# Reading the interface of an NrdR minibinder

The target was transcriptional repressor NrdR 3.

Target sequence: MRCPFCGHDDTQVKDSRPTEDNSAIRRRRSCPECGSRFTTFERVQIRDLVVIKKDGGRSPFDRDKVLKSLRIALRKRPVDDEQIERIVNGIHRRLESMGENEVPSKFIGELVMEVLMDLDKVAYVRYASVYRNFREAKDFEDFLGKMVVPRLD

Starting binder sequence: GITEEDLMRMMEISQRVIADYRRQGGELVYDYYEVPEDEYVLIMRLDGKLYKVTVSKDGVIVEPMDSSEEALERYKERVDEKQKRLQKQIVDF

Predicted complex (target, then binder):
């Protein structure tokens, strides 16, 4: 496998283990040329999903868009790459389990918000501010007021 | 790192900033949340001058702005463009 940092074609696997849910194989790799280390995931590819955009456009489901979205929302949060990968896999499996070949882009966005709400409230707020396009202090206040609050006795 | 409590405090501070300016005859003319920096930005007008008020978990920073209406509109346009690009990166599936 090629090094993503220097382009050397023969990187070495230093460790291989199944992910916690056993849905993929996580490999630690090192580049003998530049010394960089990185992680790869090997997973089963099943049938392609089609995403229906807001404007009616259609494109294949691209898991890298979900991954990128989560990485932006989780920047500087205490969530490592394996956790993010597990979340992306979980979202993908939920979409496939619905039995439909086509899914609205909006539905994917709501799944991501749902996962972030349980995972990291800061990342959830970041994501939701962009997803709902908050423009005013009132919109932000209303959103924060809707976050789950522990039951009080 | 920033917490849920920090975000709630930042919003409370932002509301107090708006109220303080309004008591002096000022007004809020624009506001937005900055991702991924986690800052709430308020553009306040007071006595014909514009101020950029940045609220973060670390405190409040006030900076004077070019007070012309043309500069304000260009500022809003730049923020709107940035938000559209971010929306395409985060929520375009």
């Amino acid at each position: 496998m090629r090094c993503p940092f220097c382009g050397h074609d023969d990187t070495q696997v230093k460790d291989s283990r199944p992910t916690e849910d056993n849905s993929a194989i996580r490999r630690r790799r090192s580049c003998p040329e530049c010394g960089s280390r990185f992680t790869t995931f090997e997973r089963v590819q099943i049938r392609d999903l089609v995403v229906i955009k807001k404007d009616g456009g259609r494109s294949p489901f691209d898991r890298d868009k979900v991954l990128k979205s989560l990485r932006i929302a989780l920047r500087k949060r205490p969530v490592d790459d394996e956790q993010i990968e597990r979340i992306v896999n979980g979202i993908h499996r939920r979409l496939e389990s619905m039995g439909e070949n086509e899914v609205p882009s909006k539905f994917i966005g709501e799944l991501v918000m749902e996962v972030l709400m349980d995972l990291d409230k800061v990342a959830y707020v970041r994501y939701a501010s962009v997803y709902r396009n908050f423009r005013e202090a009132k919109d932000f206040e209303d959103f924060l007021g809707k976050m789950v609050v522990p039951r009080l006795d | 790192g920033i917490t849920e409590e920090d975000l709630m405090r930042m919003m409370e501070i932002s509301q107090r900033v708006i109220a303080d300016y309004r008591r002096q005859g000022g007004e809020l003319v624009y506001d937005y949340y900055e991702v991924p920096e986690d800052e709430y930005v308020l553009i306040m007008r007071l006595d014909g001058k514009l101020y950029k008020v940045t609220v973060s978990k670390d405190g409040v920073i006030v900076e004077p702005m070019d007070s012309s209406e043309e500069a304000l509109e260009r500022y809003k346009e730049r923020v709107d463009e940035k938000q559209k690009r971010l929306q395409k990166q985060i929520v375009d599936f």

All structures and binding effects were predicted computationally rather than measured.

## The first helix and the strands

The first trial made two substitutions in the binder, Q to Y at position 15 and Y to W at position 30. Q15, on the first helix, had hydrogen-bonded to target E141, while Y30, on the first strand, had grazed target R135. With both made, the binder was predicted to bind about as well as the baseline (the best design so far, here the starting one). Y15 packed against target E141 and L152, and W30 against R135, but binder Y40 lost its hold on target A137. Gains and losses may have cancelled, and neither substitution was kept.

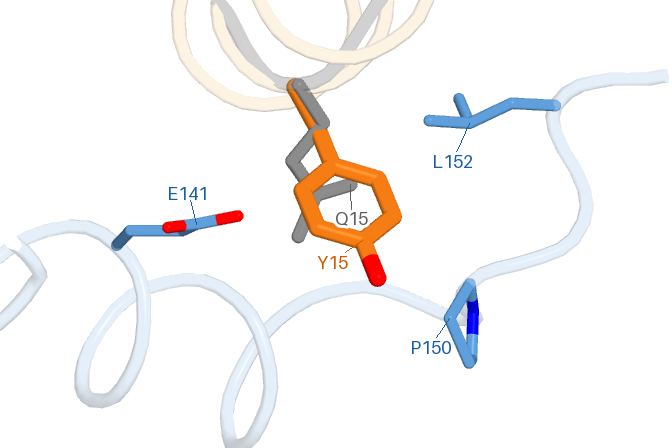
Q to Y at position 15 near target E141, P150 and L152, with the old binder overlaid on the new pose (old side chain gray, new orange, target residues blue). These views use one predicted model apiece and draw its polar contacts as dashes; the text goes by what most predictions agree on, which may be fewer bonds.

The second trial made Q to Y at position 15 alone, again replacing the partner of target E141. The short version: likely no change in binding. This time the ring lay against target L144 and G145, and binder R22 formed a salt bridge with E141, perhaps compensating for the lost hydrogen bond. The baseline kept Q15.

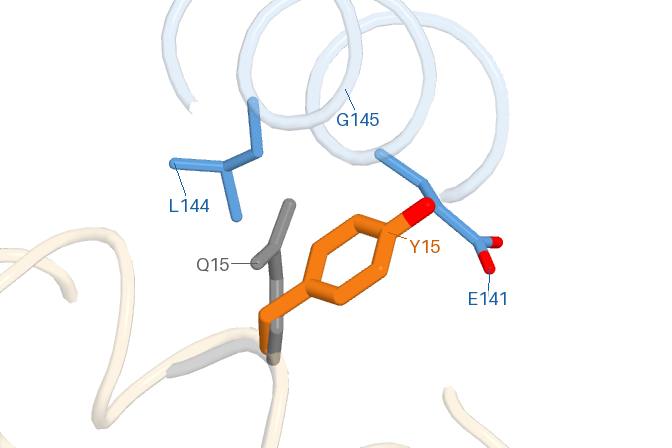
Q to Y at position 15, with the old binder overlaid on the new pose, near target E141, L144 and G145.

Next came D to Y at position 31, on the first strand. D31 had touched target E136 and A137, hydrogen-bonding to the latter's backbone. The computed verdict was beneficial, and this variant became the baseline. Y31 spread across target F134, R135, E136 and F140, with hydrogen bonds to the backbones of R135 and F140. The broader packing may have helped, as may the removal of a negative charge beside acidic E136. A substitution both removes and adds chemistry, and either half can matter.

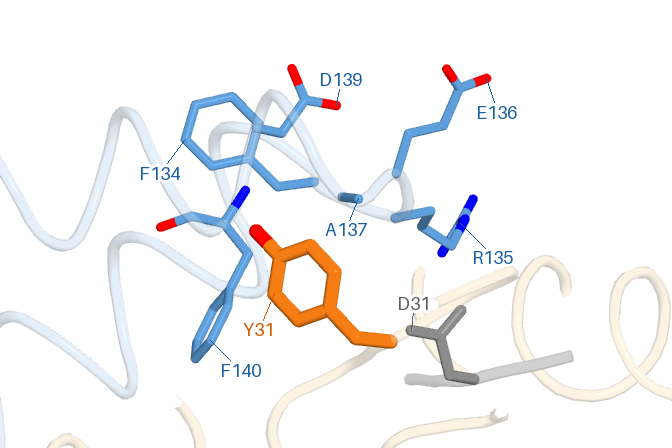
D to Y at position 31 among target F134, R135, E136, A137, D139 and F140.

The fourth trial paired M to F at position 11, on the first helix, with Y to I at position 40, on the second strand. M11 had rested on target L144 and M147, and Y40 on target F140. Adding the pair was expected to make binding no different. F11 kept the methionine's partners and also reached target V125 and F143, while I40 still met F140. These hydrophobic sites seemed to accept other shapes, at least in combination. Neither substitution was carried forward.

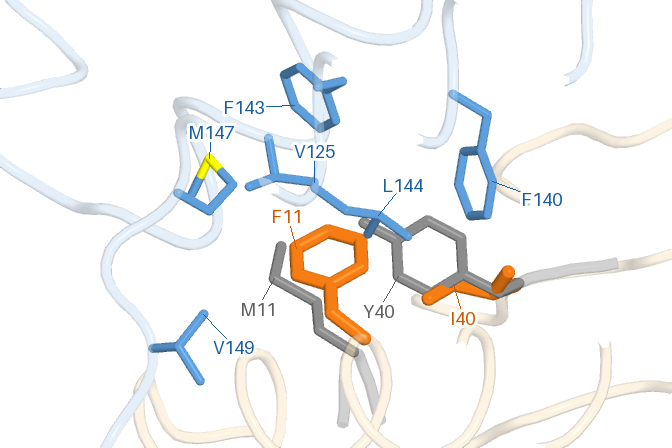
M to F at position 11 and Y to I at position 40, beside target V125, F140, F143, L144 and M147.

## The amino terminus and the first helix

The fifth trial combined L to W at position 7 with Q to M at position 15. L7 had sat against target K121, V122 and V125, and Q15, in this baseline, against target L144 and L152. Carrying both, the modelled complex appeared far less stable than the baseline, and the pair was dropped. W7 added target M147 to the leucine's contacts, and M15 touched only L144. Binder E4 lost its hydrogen bond to the backbone of target K121, and binder S14 left target F140. The bulky indole may have disturbed how the helix sat, but neither substitution was tested alone, so the cause remained uncertain.

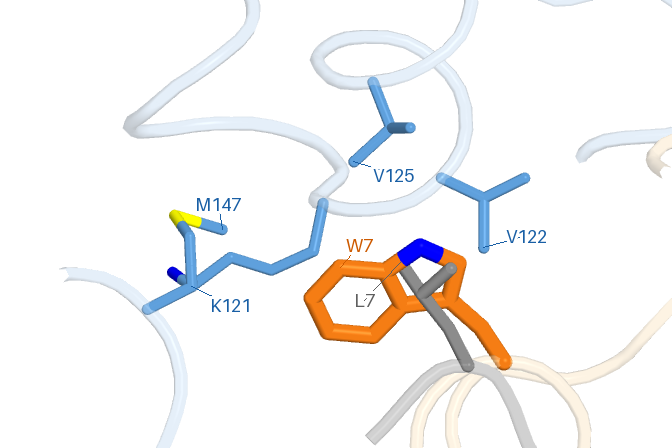
L to W at position 7 beside target K121, V122, V125 and M147.

The sixth trial made I to W at position 2, in the amino-terminal loop. I2 had leaned on target V122 while its backbone hydrogen-bonded to target R77. With this substitution, the binder was predicted to bind worse, so I2 stayed. W2 preserved both interactions. Binder E4 and L7 lost contacts with target K121, but that had also happened without penalty in the fourth trial, so the contacts did not explain the decline.

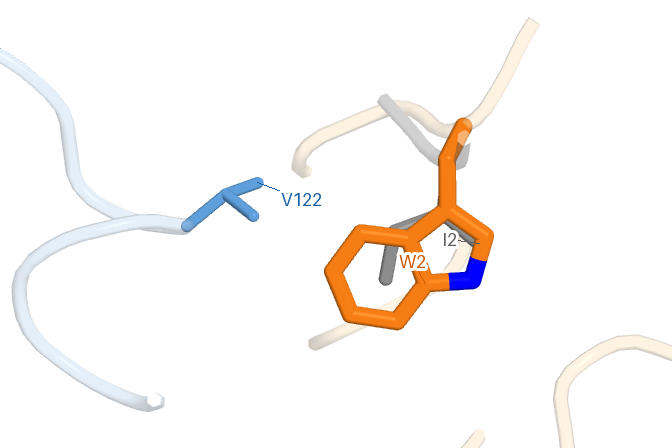
I to W at position 2 next to target V122.

The seventh trial made S to L at position 14, where the serine on the first helix had touched target F140. In short, binding was likely unchanged. L14 packed on target L144 instead, and its helix gained contacts with target E141, M147 and V148, while binder Y31 lost its hydrogen bond to F140. This looked like an exchange of comparable interactions, and S14 was retained.

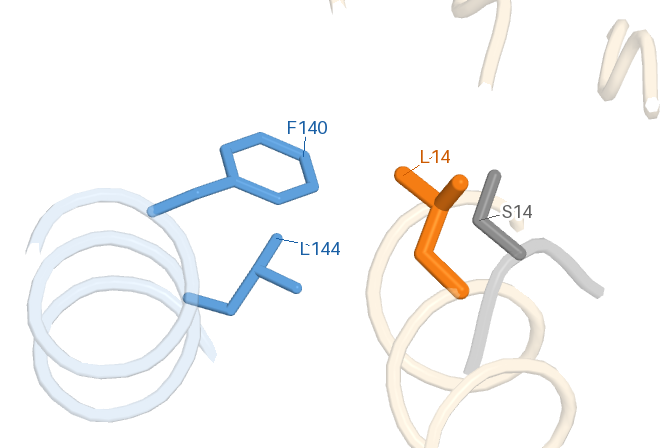
S to L at position 14 near target F140 and L144.

## The second helix and the first strand

The eighth trial made I to L at position 90, on the second helix. I90 had nestled against target I72, Y127 and V130, with its backbone hydrogen-bonded to target S69. The predicted verdict was inconsequential, and I90 remained. L90 held the same partners and also packed on S69, although binder D92 lost a salt bridge to target K65. Leucine and isoleucine differ in branching rather than size, so they probably filled this hydrophobic site similarly.

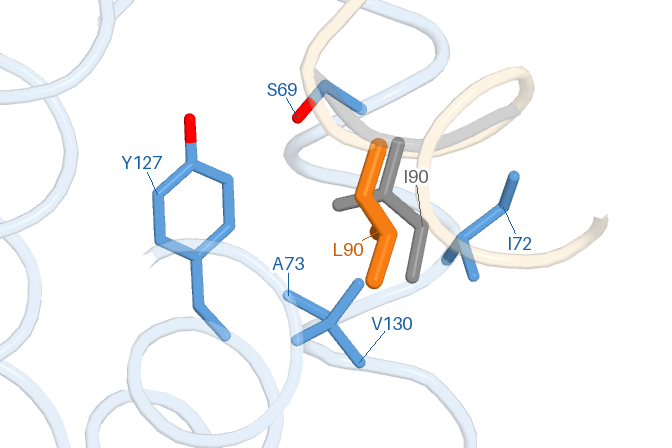
I to L at position 90 among target S69, I72, A73, Y127 and V130.

The ninth trial joined Y to G at position 31 with I to M at position 90. Y31 had covered target F134, R135, E136 and F140, and I90 had met target I72, Y127 and V130. Adding these substitutions was predicted to make binding far tighter, and both entered the baseline.

M90 kept the isoleucine's contacts and extended to target A73, plausibly because its longer, unbranched chain could reach further. G31 scarcely brushed target F140. Around it, binder S14 and Y40 gained target L144, and binder I18 moved from F140 to target E141. Removing the ring may have let these neighbours settle differently, and glycine, like tyrosine, lacked the original aspartate's charge. Because the substitutions came together, neither could be credited alone.

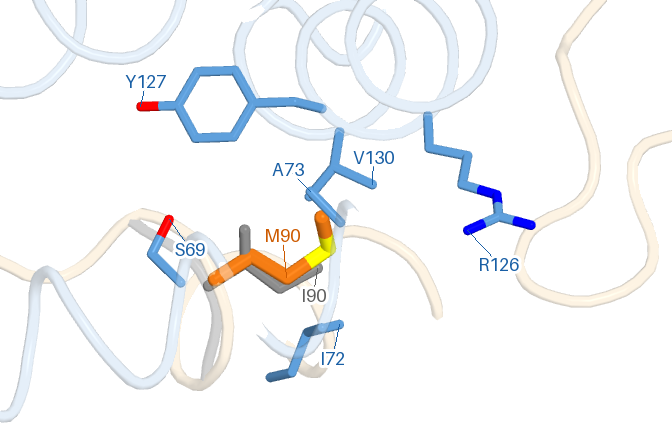
I to M at position 90 among target S69, I72, A73, R126, Y127 and V130.

## Along both helices

The tenth trial made Q to L at position 15 and D to Q at position 80. Q15 had touched target L144, and D80, on the second helix, had hydrogen-bonded to target N133. Carrying the pair, the modelled complex appeared as stable as the baseline. Both contacts survived, with L15 adding target V148 and Q80 adding target R135. The additions may have been too peripheral to matter, and the pair was set aside.

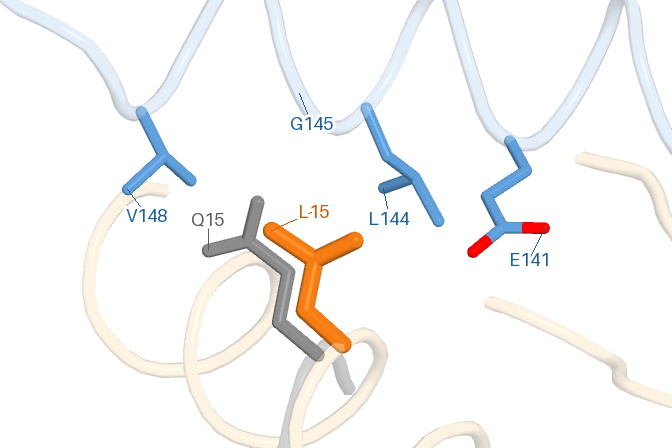
Q to L at position 15 near target E141, L144, G145 and V148.

The eleventh trial made L to I at position 86, where the second helix rested on target V130. With this change, the binder was expected to bind about equally well. I86 still covered V130, suggesting that either isomer suited the site, and L86 stayed. Binder M90 lost target A73 at no evident cost, a reason not to pin the ninth trial's gain on that contact.

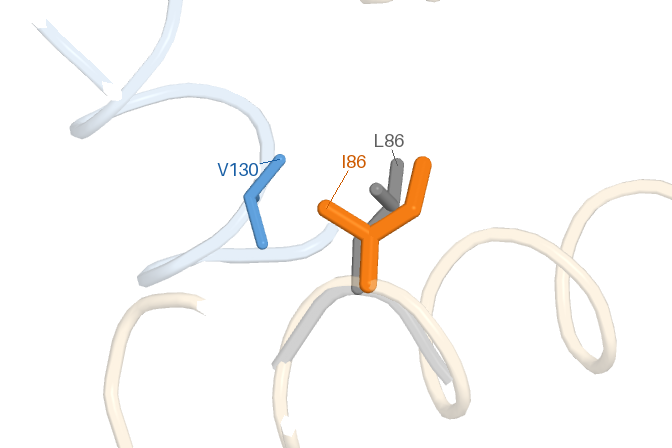
L to I at position 86 against target V130.

The twelfth trial isolated Q to L at position 15, replacing the glutamine that lay on target L144. The short version was likely no change in binding. L15 again reached target V148, as did binder E12. Extra hydrophobic surface here apparently offered little, and the baseline stood.

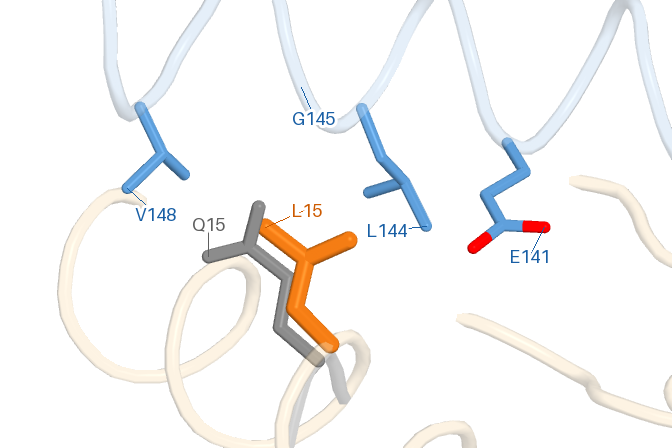
Q to L at position 15 alongside target E141, L144, G145 and V148.

## The carboxy-terminal tail and other polar positions

The thirteenth trial made D to N at position 92, in the binder's tail, where D92 had formed salt bridges with target K53 and K65. The computed verdict was inconsequential, and D92 was kept. Neutral N92 lost the bridges and simply packed against K65. Salt bridges open to water often contribute little net stability, which may have been the case here.

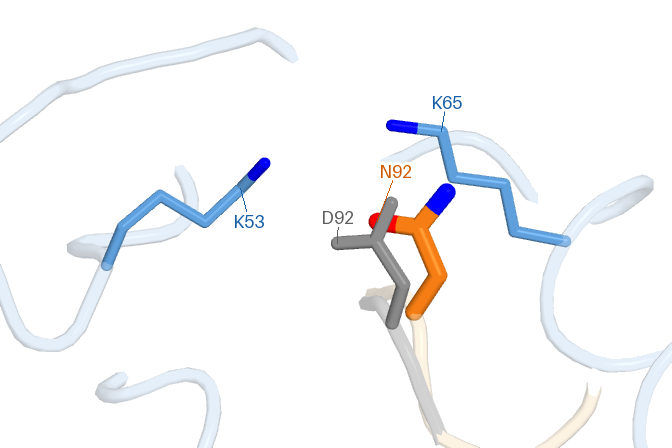
D to N at position 92 near target K53 and K65.

The fourteenth trial made E to D at position 34, a first-strand residue with no lasting target contact. Adding it was expected to leave binding no different. D34 did not engage the target either, so shortening the side chain while keeping its charge probably mattered little, despite some shifted contacts elsewhere. It was not adopted.

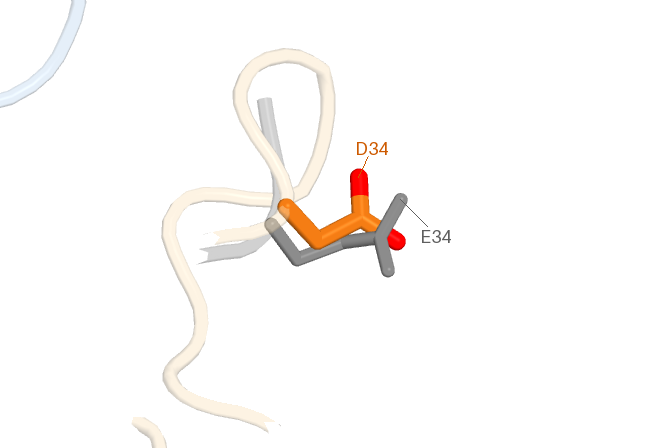
E to D at position 34, with no target residue near enough to draw.

The fifteenth trial combined Q to L at position 15 with D to N at position 92. Q15 had touched target L144, and D92 had paired with target K53 and K65. Carrying both, the predicted complex appeared as stable as the baseline. L15 met target L144 and V148, while N92 only skimmed the lysines. Each substitution had been neutral alone, and they seemed to act independently. Neither was kept.

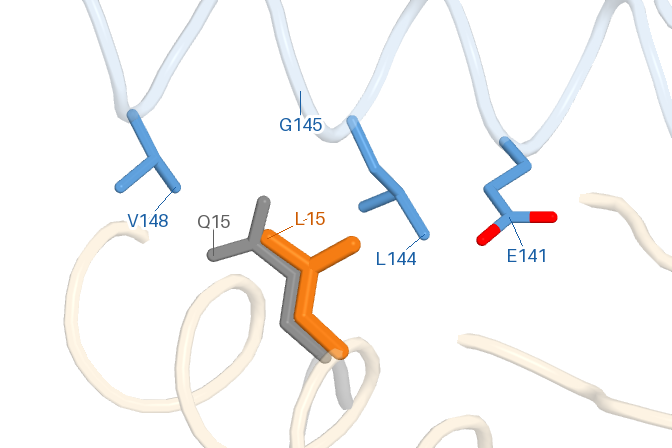
Q to L at position 15 beside target E141, L144, G145 and V148.

## The interface as a whole

The best design came from the ninth trial and was predicted to bind far better than the start. Its net substitutions were D to G at position 31 and I to M at position 90.

Final binder sequence: GITEEDLMRMMEISQRVIADYRRQGGELVYGYYEVPEDEYVLIMRLDGKLYKVTVSKDGVIVEPMDSSEEALERYKERVDEKQKRLQKQMVDF

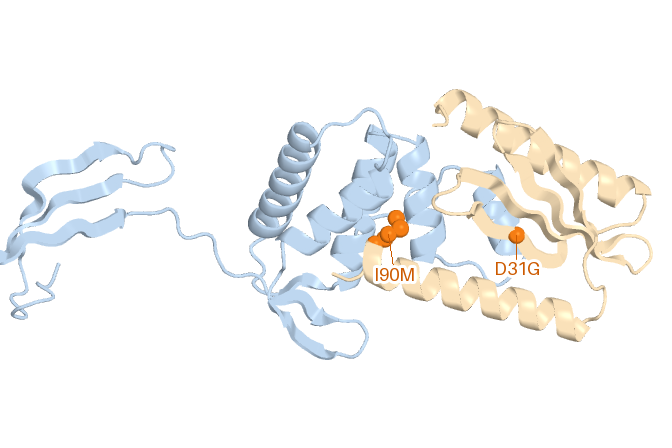
The final complex, with the target pale blue, the binder pale orange and the side chains that differ from the start as orange spheres.

The predictions favored a largely hydrophobic interface, modelled with confidence. Binder L86, M90 and V91 covered the target surface around I72, Y127, V130 and Y131, while aromatic F93, never varied, sat among target V66, I108 and V112. Binder I2 and L7 supplied aliphatic contacts around target V122, and binder M11, Y40 and L42 covered the patch formed by target F140, L144 and M147. Binder R22 and D38, also untested, made salt bridges to target E141 and R126, respectively.

The strongest preference was for glycine at position 31 together with flexible, nonpolar methionine at position 90, and both improved designs lacked the acid at position 31. Added bulk at positions 14 and 15 brought no predicted benefit, and the charge at position 92 appeared dispensable. The predictions favored avoiding tryptophan at position 2 and, especially, tryptophan at position 7 combined with methionine at position 15.